Client: The target is RNA polymerase sigma-70 factor, ECF subfamily, from Pedobacter.

Target sequence: MLTDKEGLDPDFLLLKTDDVLAYELIYNKYAKLLLRHAFHKTSDKIVAEELVQNIFISLWENRQKLEVVNGQSYLFSALRFSIINHYRSLVVQNKYEDYIKVNAPITEDTASRNFEEKELSQQVELALNHLPEKTQEVFRLSRMQHQSNKEISSKLNISEKAVEYHITQSLKWLRQFLKKGVLFLFL

Starting minibinder: MSLSDYSPEELHDMVLAMRNNAGGEFSGLTLEEFREFARSNPEELREKLREFNGDDDLFERLMEFLE

Modelled complex:
Amino acid sequence: MLTDKEGLDPDFLLLKTDDVLAYELIYNKYAKLLLRHAFHKTSDKIVAEELVQNIFISLWENRQKLEVVNGQSYLFSALRFSIINHYRSLVVQNKYEDYIKVNAPITEDTASRNFEEKELSQQVELALNHLPEKTQEVFRLSRMQHQSNKEISSKLNISEKAVEYHITQSLKWLRQFLKKGVLFLFL
Amino acid sequence: MSLSDYSPEELHDMVLAMRNNAGGEFSGLTLEEFREFARSNPEELREKLREFNGDDDLFERLMEFLE
């Protein structure tokens, strides 16, 4: 309907008419998810709240100029770059070592391991619940508890190759389930 | 999903988010000004995007999109 006619996100289209209720609906829909992600990345509640607050302030200020196609994609992209800018500011203040420690890539057999271990969003938990129990268990041990394939192999009494298989299957499923921008959270 | 699978719509919203991020270095740029920055400063853009992703997939996809 509205999205089809202009290809724009319908909630954000209403926002262009200065509709405070539309703004409140967008806030209610996304603020908790954004805050959860921001806290996961920063480990600082005050910082996380500030980053999310600034995103919504900017959203309101620019509401008439924003031609948002997918509200989730837009808001999580905005958060991602706000987090990058926050850590860049910390690097200038000699906090680069802490930033590298938290956000440095992990180099292992699965080069695409991109999940952070803090709290998972409700969407990720719902996606995981659709996987077979063994696959869920392997994914959580690998991506949330950061156990090596060897450790998981020993704990679950399966081969390391079977561990790799379960990780690959879980990632393929999560990409399909989360493809509308949410995947950024787990890179 | 890997950044290599970004749709044009997702890349559109990402560029929009960067250009409208208060306090961000791209805040307030028009799309054409952002394109010119990317064209003139590709390594700077690459490094900024790499800081979060750990690789260059997003940068490569974004440069294709901006053409």
């Amino acid at each position: 309907m509205l999205t089809d006619k202009e290809g724009l996100d319908p909630d954000f289209l209403l926002l262009k008419t200065d509709d405070v209720l539309a703004y409140e609906l967008i806030y209610n829909k996304y603020a908790k998810l954004l805050l959860r992600h921001a806290f996961h990345k920063t480990s600082d509640k005050i910082v996380a709240e500030e980053l999310v607050q600034n995103i919504f302030i900017s959203l309101w200020e620019n509401r008439q100029k924003l031609e948002v196609v997918n509200g989730q994609s837009y808001l999580f992209s905005a958060l991602r770059f706000s987090i990058i800018n926050h850590y860049r500011s910390l690097v200038v203040q000699n906090k680069y070592e802490d930033y590298i420690k938290v956000n440095a890539p992990i180099t292992e057999d699965t080069a695409s391991r991109n999940f952070e271990e803090k709290e998972l969003s409700q969407q990720v938990e719902l996606a995981l619940n659709h996987l077979p129990e063994k696959t869920q268990e392997v994914f959580r041990l690998s991506r949330m508890q950061h156990q090596s394939n060897k450790e998981i192999s020993s704990k679950l009494n399966i081969s390391e190759k079977a561990v790799e298989y379960h990780i690959t299957q879980s990632l393929k499923w999560l990409r399909q389930f989360l493809k509308k921008g949410v995947l950024f959270l787990f890179l | 999903m890997s950044l290599s699978d970004y749709s044009p719509e997702e890349l559109h919203d990402m560029v929009l988010a960067m250009r409208n991020n208060a306090g961000g270095e791209f805040s307030g740029l028009t799309l054409e000004e952002f394109r010119e920055f990317a064209r003139s400063n590709p390594e700077e853009l690459r490094e900024k995007l790499r800081e979060f992703n750990g690789d260059d997939d997003l940068f490569e996809r974004l440069m294709e999109f901006l053409e």

Consultant: Every structure and outcome discussed here comes from prediction rather than measurement.

Client: The first round changes the binder's Glu51 to Lys and Phe52 to Ile. Is binding up, down or flat?

Consultant: Down, by prediction. In the starting design, Glu51 on binder helix 3 forms a salt bridge with target Arg88, while Phe52 rests against target Arg80 and Ile84. The variant cannot be placed reliably, so its contacts are unknown, but lysine would plausibly turn that attraction into repulsion. The start remains the running best.

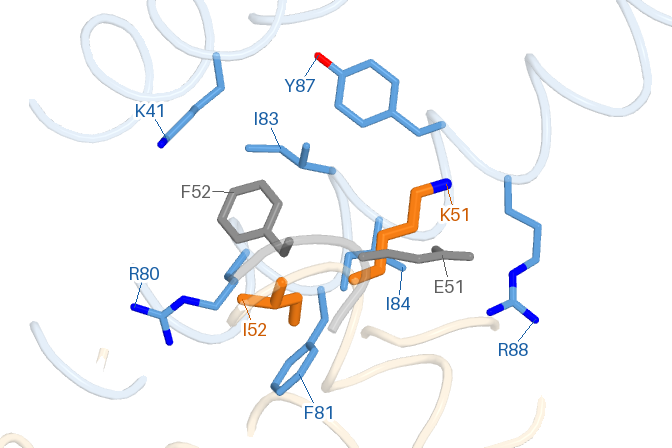
Glu51 to Lys and Phe52 to Ile, with old side chains gray, new ones orange, and target residues, including Arg80, Ile84 and Arg88, blue. These views use one predicted model apiece and draw its polar contacts as dashes; a bond that most other predictions lack is treated as absent in the text.

Client: Could His12 to Leu with Ala17 to Gln weaken the interaction?

Consultant: Yes, it is predicted to. Both sit on binder helix 1, where His12 hydrogen-bonds to the backbone of target Glu67 and Ala17 nestles against target Tyr74, Ser77 and Ala78. No dependable pose emerges, but leucine's side chain cannot make that bond, and glutamine may be too large for alanine's space.

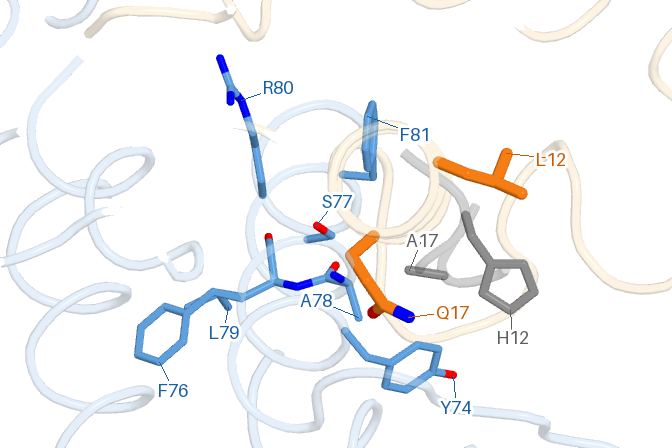
His12 to Leu and Ala17 to Gln, overlaid on the earlier pose with target Tyr74, Ser77 and Ala78.

Client: Is the variant with Glu10 to Asp, Leu16 to Ile and Asn53 to Val better, worse or the same as the running best?

Consultant: Worse in predicted binding. Binder Glu10 and Asn53 only graze target Ser73 and Arg80, respectively, whereas Leu16 lies against the target's Leu66 to Val68 loop and Tyr74. Isoleucine and valine branch close to the backbone and may suit these helical sites poorly, though without a trustworthy pose the cause stays open.

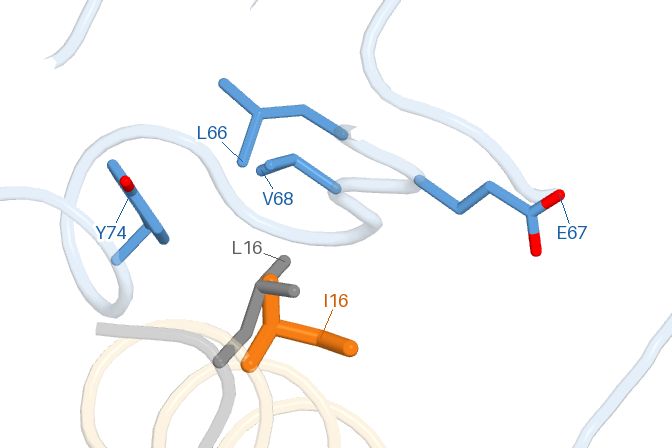
Leu16 to Ile, with target Leu66, Glu67, Val68 and Tyr74.

Client: Would Glu9 to Tyr with Phe52 to Leu be worth keeping?

Consultant: No, predicted binding declines. Binder Glu9 touches target Val69, and Phe52 offers a broad ring to target Arg80 and Ile84. Leucine may cover that patch less well, or tyrosine may crowd the target loop. The variant's placement is too uncertain to tell.

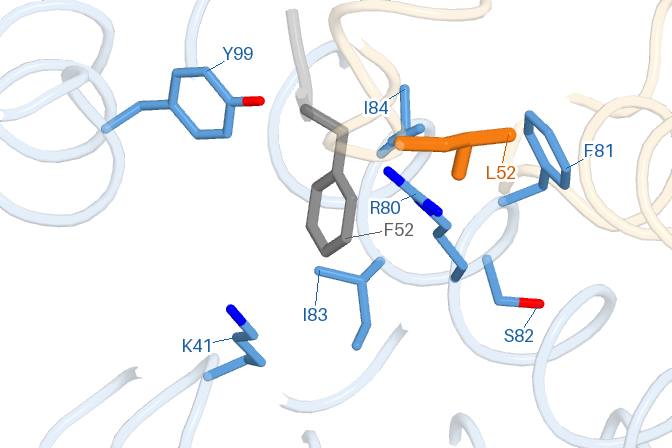
Phe52 to Leu, overlaid on the earlier pose with target Arg80, Phe81 and Ile84.

Client: Which direction does binding move with Asp13 to Leu and Met14 to Leu?

Consultant: Downward, in the prediction, with no settled pose. Binder Asp13 hydrogen-bonds to the backbone of target Val69 and Asn70, and Met14 lies against target Ser77 and Phe81. Leucine at 13 has no side-chain oxygen to accept those bonds, which probably loosens the hold on the loop, although the change at 14 may contribute.

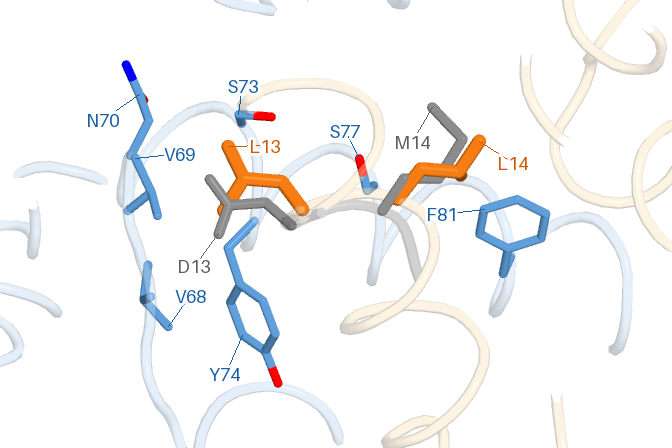
Asp13 to Leu and Met14 to Leu, overlaid on the earlier pose with target Val69, Asn70 and Phe81.

Client: With Glu9 to Asp and Glu10 to Asp, does the binder still hold on as well?

Consultant: No, it is expected to hold on less well, and its position is unresolved. Both substitutions keep the charge and shorten the reach. Binder Glu9 might lose target Val69, and Glu10 only brushes target Ser73, but such modest contacts do not really explain the decline.

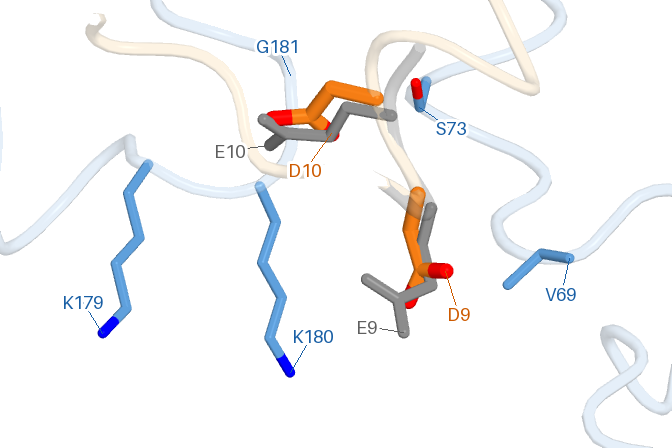
Glu9 to Asp and Glu10 to Asp, overlaid on the earlier pose with target Val69 and Ser73.

Client: Up, down or flat for Leu16 to Gln, Asn20 to Phe and Asn21 to Pro?

Consultant: Predicted binding is down. Binder Leu16 and Asn20 both touch target Leu66, while Asn21 hydrogen-bonds to target Ser82 and the backbone of Ala78. The new contacts are uncertain. Proline is a reasonable suspect, since it cannot make those bonds and tends to disrupt helices, but its effect is not isolated.

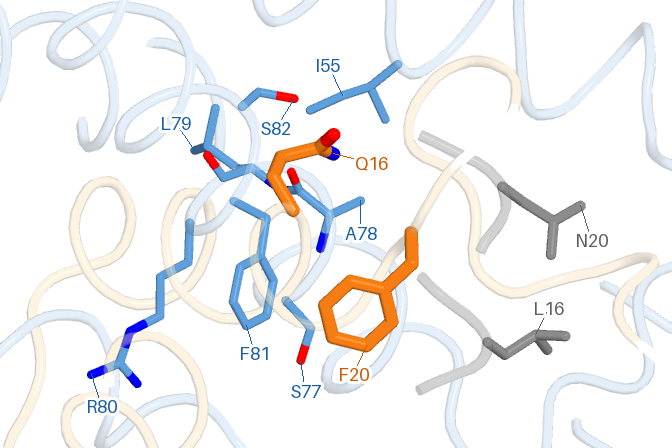
Leu16 to Gln and Asn20 to Phe, overlaid on the earlier pose with target Ile55, Ala78 and Ser82.

Client: Could Asn20 to Met with Asn21 to His weaken the interaction?

Consultant: Unlikely; the prediction is that it strengthens it. Binder Met20 keeps the contact with target Leu66 and also reaches Asn62. His21 trades asparagine's hydrogen bonds for one to target Tyr74 and settles against target Ile55 and Ala78. The larger side chains seem to fill this region more fully. As the pose shifts, binder Ala22 meets target Phe81, while Met14 leaves target Ser77 and Leu16 leaves target Glu67. Both substitutions enter the running best.

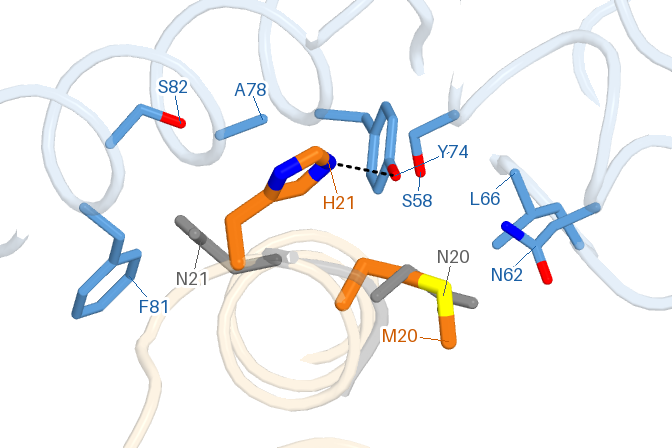
Asn20 to Met and Asn21 to His, with the old binder overlaid on the new pose near target Asn62, Leu66 and Tyr74.

Client: Is Asp13 to Val with Met18 to Ile better, worse or the same as that new running best?

Consultant: Far worse, by prediction, and without a credible pose. Valine cannot reproduce binder Asp13's hydrogen bonds to the target loop, and isoleucine may fit target Phe81 less well than flexible Met18 does. Both new residues also branch near the backbone, which could strain helix 1.

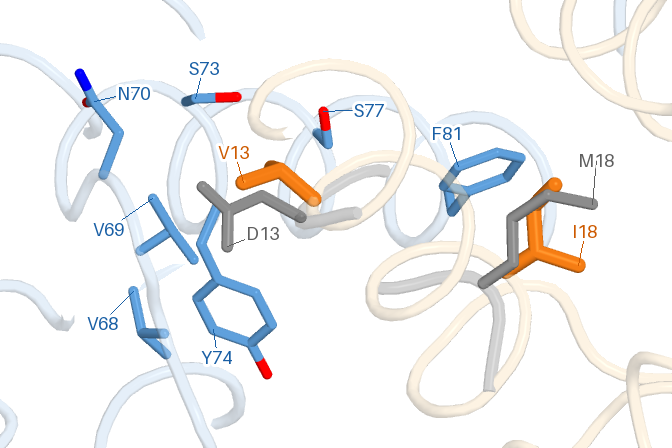
Asp13 to Val and Met18 to Ile, overlaid on the earlier pose with target Val69, Asn70 and Phe81.

Client: If Met20 to Lys and Gly23 to Glu were adopted, would they be worth keeping?

Consultant: No, predicted binding falls sharply. Binder Met20 lies against target Asn62 and Leu66, and Gly23, in a binder loop, skims target Asn85. With no reliable pose, I can only infer that a charge is unwelcome beside the leucine, or that the loop needs glycine's flexibility.

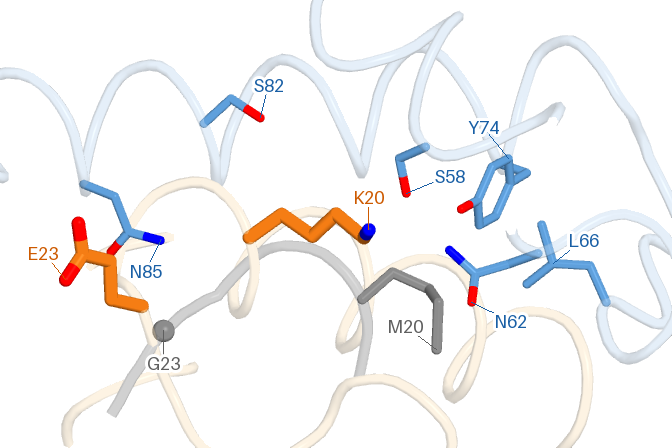
Met20 to Lys and Gly23 to Glu, overlaid on the earlier pose with target Asn62, Leu66 and Asn85.

Client: Which way does binding move with Glu10 to Leu and Glu51 to Arg?

Consultant: Downward, as computed. Binder Glu10 hardly engages the target, but Glu51 leans on target Ile84 and pairs with Arg88. Although the variant's geometry is uncertain, this echoes the first round: a positive residue at 51 probably repels the target's arginine.

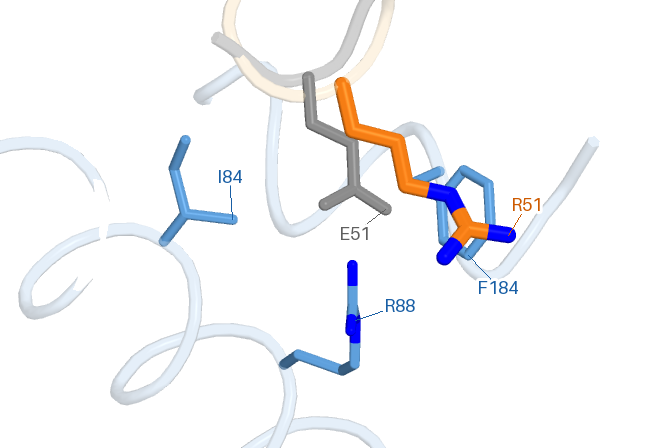
Glu51 to Arg, overlaid on the earlier pose with target Ile84 and Arg88.

Client: Does the variant with Glu10 to Asp and Asp13 to Asn hold on as well as before?

Consultant: No, it is predicted to hold on far less well, with no clear placement. Asparagine is about aspartate's size, but it is neutral and swaps an acceptor oxygen for a donor group. The backbone of target Val69 and Asn70 may therefore favor a carboxylate specifically. Still, Glu10 to Asp also appears in earlier losing rounds and could share the blame.

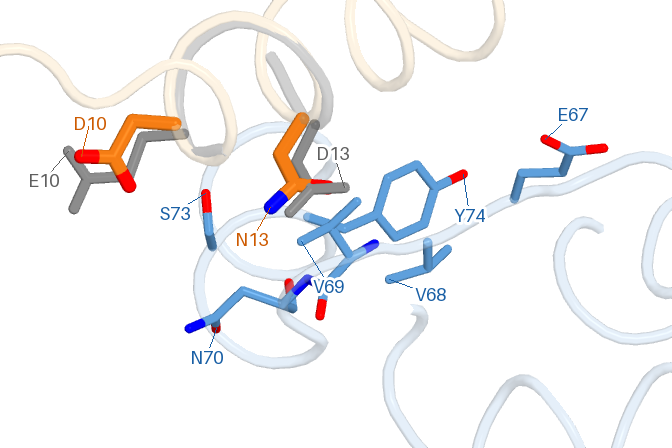
Glu10 to Asp and Asp13 to Asn, overlaid on the earlier pose with target Val69, Asn70 and Ser73.

Client: Take Ala17 to Ile, Ala22 to Tyr and Lys48 to Trp. Up, down or flat?

Consultant: Steeply down, in the prediction. Binder Ala17 sits against target Tyr74, Ser77 and Ala78, while binder Ala22 and Lys48 both touch target Phe81. Every substitution adds bulk where the proteins already meet, so crowding is plausible, though there is no firm structure to confirm it.

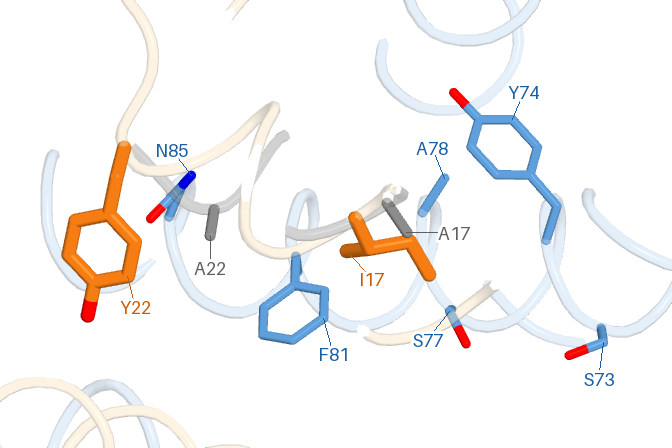
Ala17 to Ile and Ala22 to Tyr, overlaid on the earlier pose with target Tyr74, Ala78 and Phe81.

Client: Could Met18 to Asn with Glu51 to Phe weaken the interaction?

Consultant: Yes, the predicted weakening is large, and the binder finds no convincing position. Short, polar asparagine is probably a poor replacement for Met18 against target Phe81. Phenylalanine at 51 might still touch target Ile84, but it cannot form the salt bridge with Arg88.

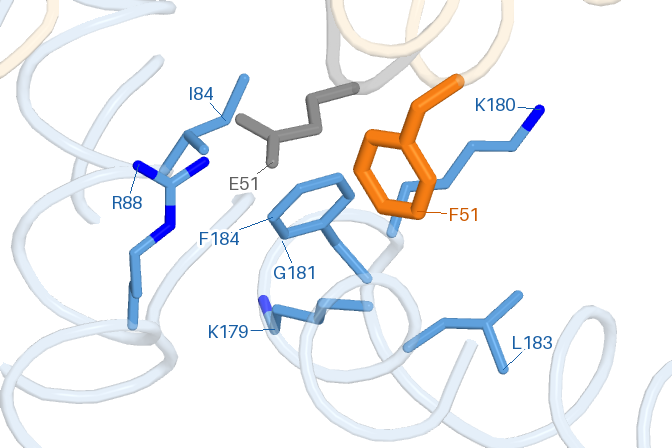
Glu51 to Phe, overlaid on the earlier pose with target Ile84 and Arg88.

Client: Is Tyr6 to Asn with Met14 to Trp better, worse or the same?

Consultant: Much worse in modelled binding. Tyr6, in a binder loop, makes only glancing contact with target Arg80, while Met14 rests on target Phe81. Tryptophan's rigid rings may not fit there, or losing tyrosine may unsettle the binder itself. The pose is too doubtful to decide.

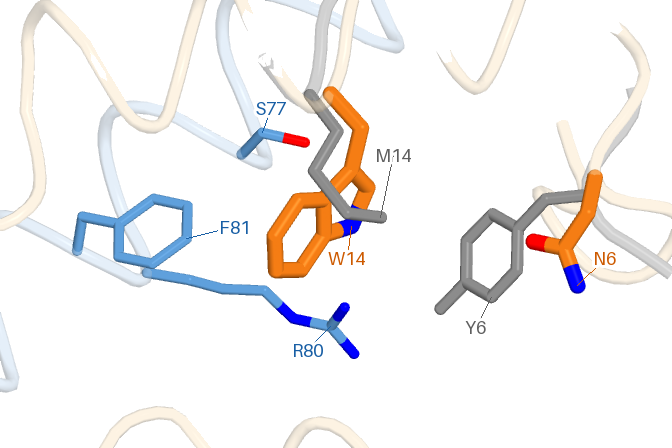
Tyr6 to Asn and Met14 to Trp, overlaid on the earlier pose with target Ser77, Arg80 and Phe81.

Client: Would Lys48 to Ile with Phe52 to Met be worth keeping?

Consultant: Yes, predicted binding improves. Binder Lys48 touches target Phe81 but puts a positive charge near target Arg88. Isoleucine keeps the contact without the charge, which plausibly relieves repulsion. Met52 still meets target Arg80 and Phe81, exchanging Ser77 for Ile84.

The pose shifts too. Binder Leu16 regains target Glu67, Met20's backbone hydrogen-bonds to target Ser58, and His21 moves from target Ile55 and Ala78 to Phe81, which binder Ala22 leaves. Neither substitution earns sole credit, and both join the running best.

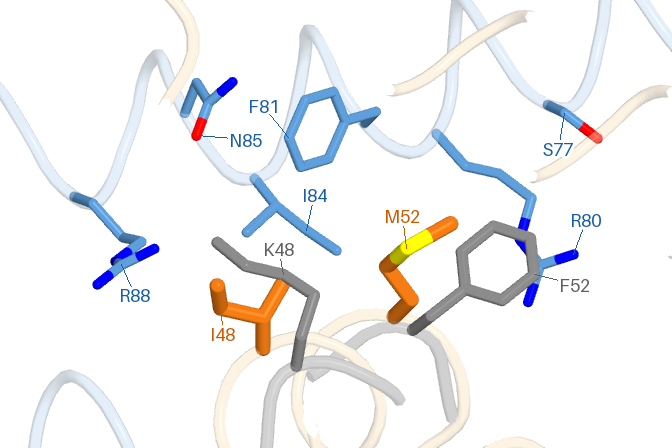
Lys48 to Ile and Phe52 to Met, with target Arg80, Phe81, Ile84 and Arg88.

Client: Which direction does binding move with Met14 to Ile, Leu16 to Gln and Met52 to Phe?

Consultant: Upward, by prediction. Binder position 14 moves from target Ser77 to Phe81, a suitable partner for nonpolar isoleucine. Gln16 gives up leucine's contacts with target Leu66 and Val68, stays against Glu67 and Tyr74, and hydrogen-bonds to the Glu67 backbone. The restored Phe52 lies against target Ser77, Arg80 and Phe81, with its own backbone hydrogen-bonded to Arg80.

In the shifted pose, binder Ala17 gains target Phe81, His21 returns to target Ile55 and Ala78 at the cost of packing against Phe81 and Ser82, and Met20 loses its bond to target Ser58. All three substitutions carry forward. Gln16 also appears in the losing round with Phe20 and Pro21, so that loss may reflect its companions.

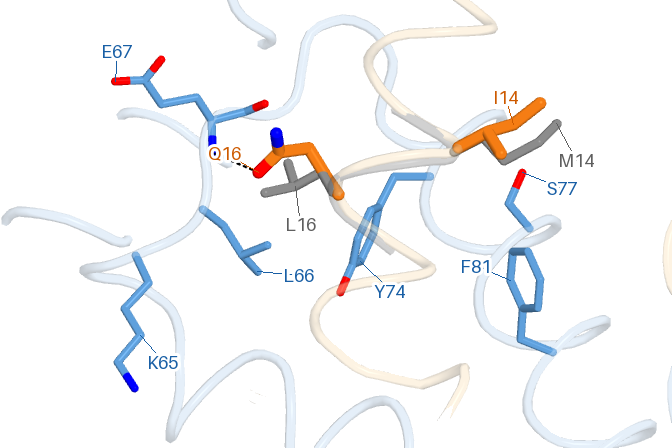
Met14 to Ile and Leu16 to Gln, with the old binder overlaid on the new pose near target Glu67, Tyr74 and Phe81.

Client: With Ala17 to Phe and Glu25 to Lys, does the binder still hold on as well?

Consultant: No, its predicted hold is far weaker, with no dependable pose. Binder Ala17 is enclosed by target Tyr74, Ser77, Ala78 and Phe81, whereas Glu25, in a binder loop, has no consistent target contact. A ring at 17 probably pushes the helices apart, in keeping with the losses involving glutamine and isoleucine there, though the charge reversal could also matter.

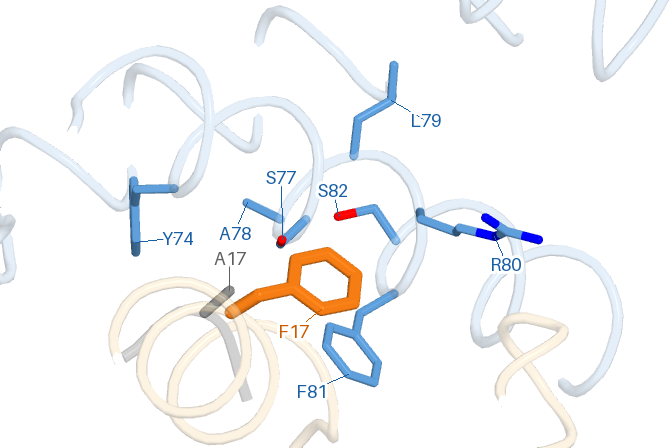
Ala17 to Phe, overlaid on the earlier pose with target Tyr74, Ser77, Ala78 and Phe81.

Client: Which design is best overall?

Consultant: The one carrying Met14 to Ile, Leu16 to Gln, Asn20 to Met, Asn21 to His and Lys48 to Ile. Its predicted binding is far better than the start's, and its interface is modelled with confidence.

Its sequence is: MSLSDYSPEELHDIVQAMRMHAGGEFSGLTLEEFREFARSNPEELREILREFNGDDDLFERLMEFLE

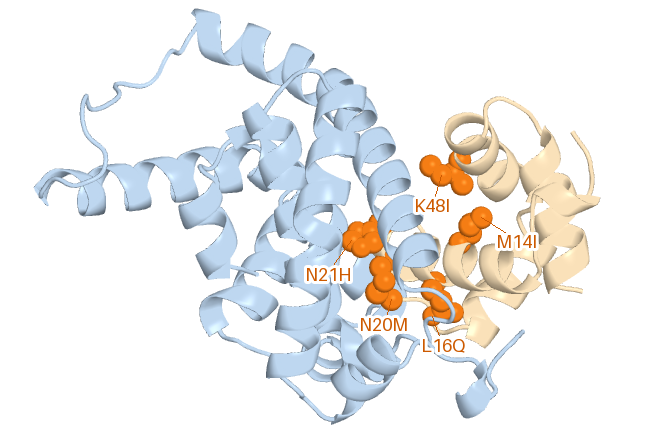
The whole final complex, with the target pale blue, the binder pale orange and side chains that differ from the start as orange spheres.

Client: What does this target want from a binder?

Consultant: The predictions favor nonpolar side chains around target Phe81, supplied by binder Ile14, Ala17, Met18, Ala22, Ile48, Leu49 and Phe52, with methionine also workable at 52. Along the target loop, they favor polar groups that bond to its backbone: binder His12 and Gln16 to target Glu67, Asp13 to target Val69 and Asn70, and Arg19 to target Lys65.

Near the end of helix 1, they favor a long, uncharged Met20 against target Asn62 and Leu66, and a ring that both packs and bonds, as His21 does with target Ile55, Ala78 and Ser82. Near target Arg88, they favor an acid at binder position 51 and a neutral residue at 48.

Because every round combines substitutions, these individual preferences are inferences. With that limit, the predictions argue against enlarging the binder's Ala17, replacing Asp13 or Glu51, or placing tryptophan at 14, lysine at 20 or proline at 21.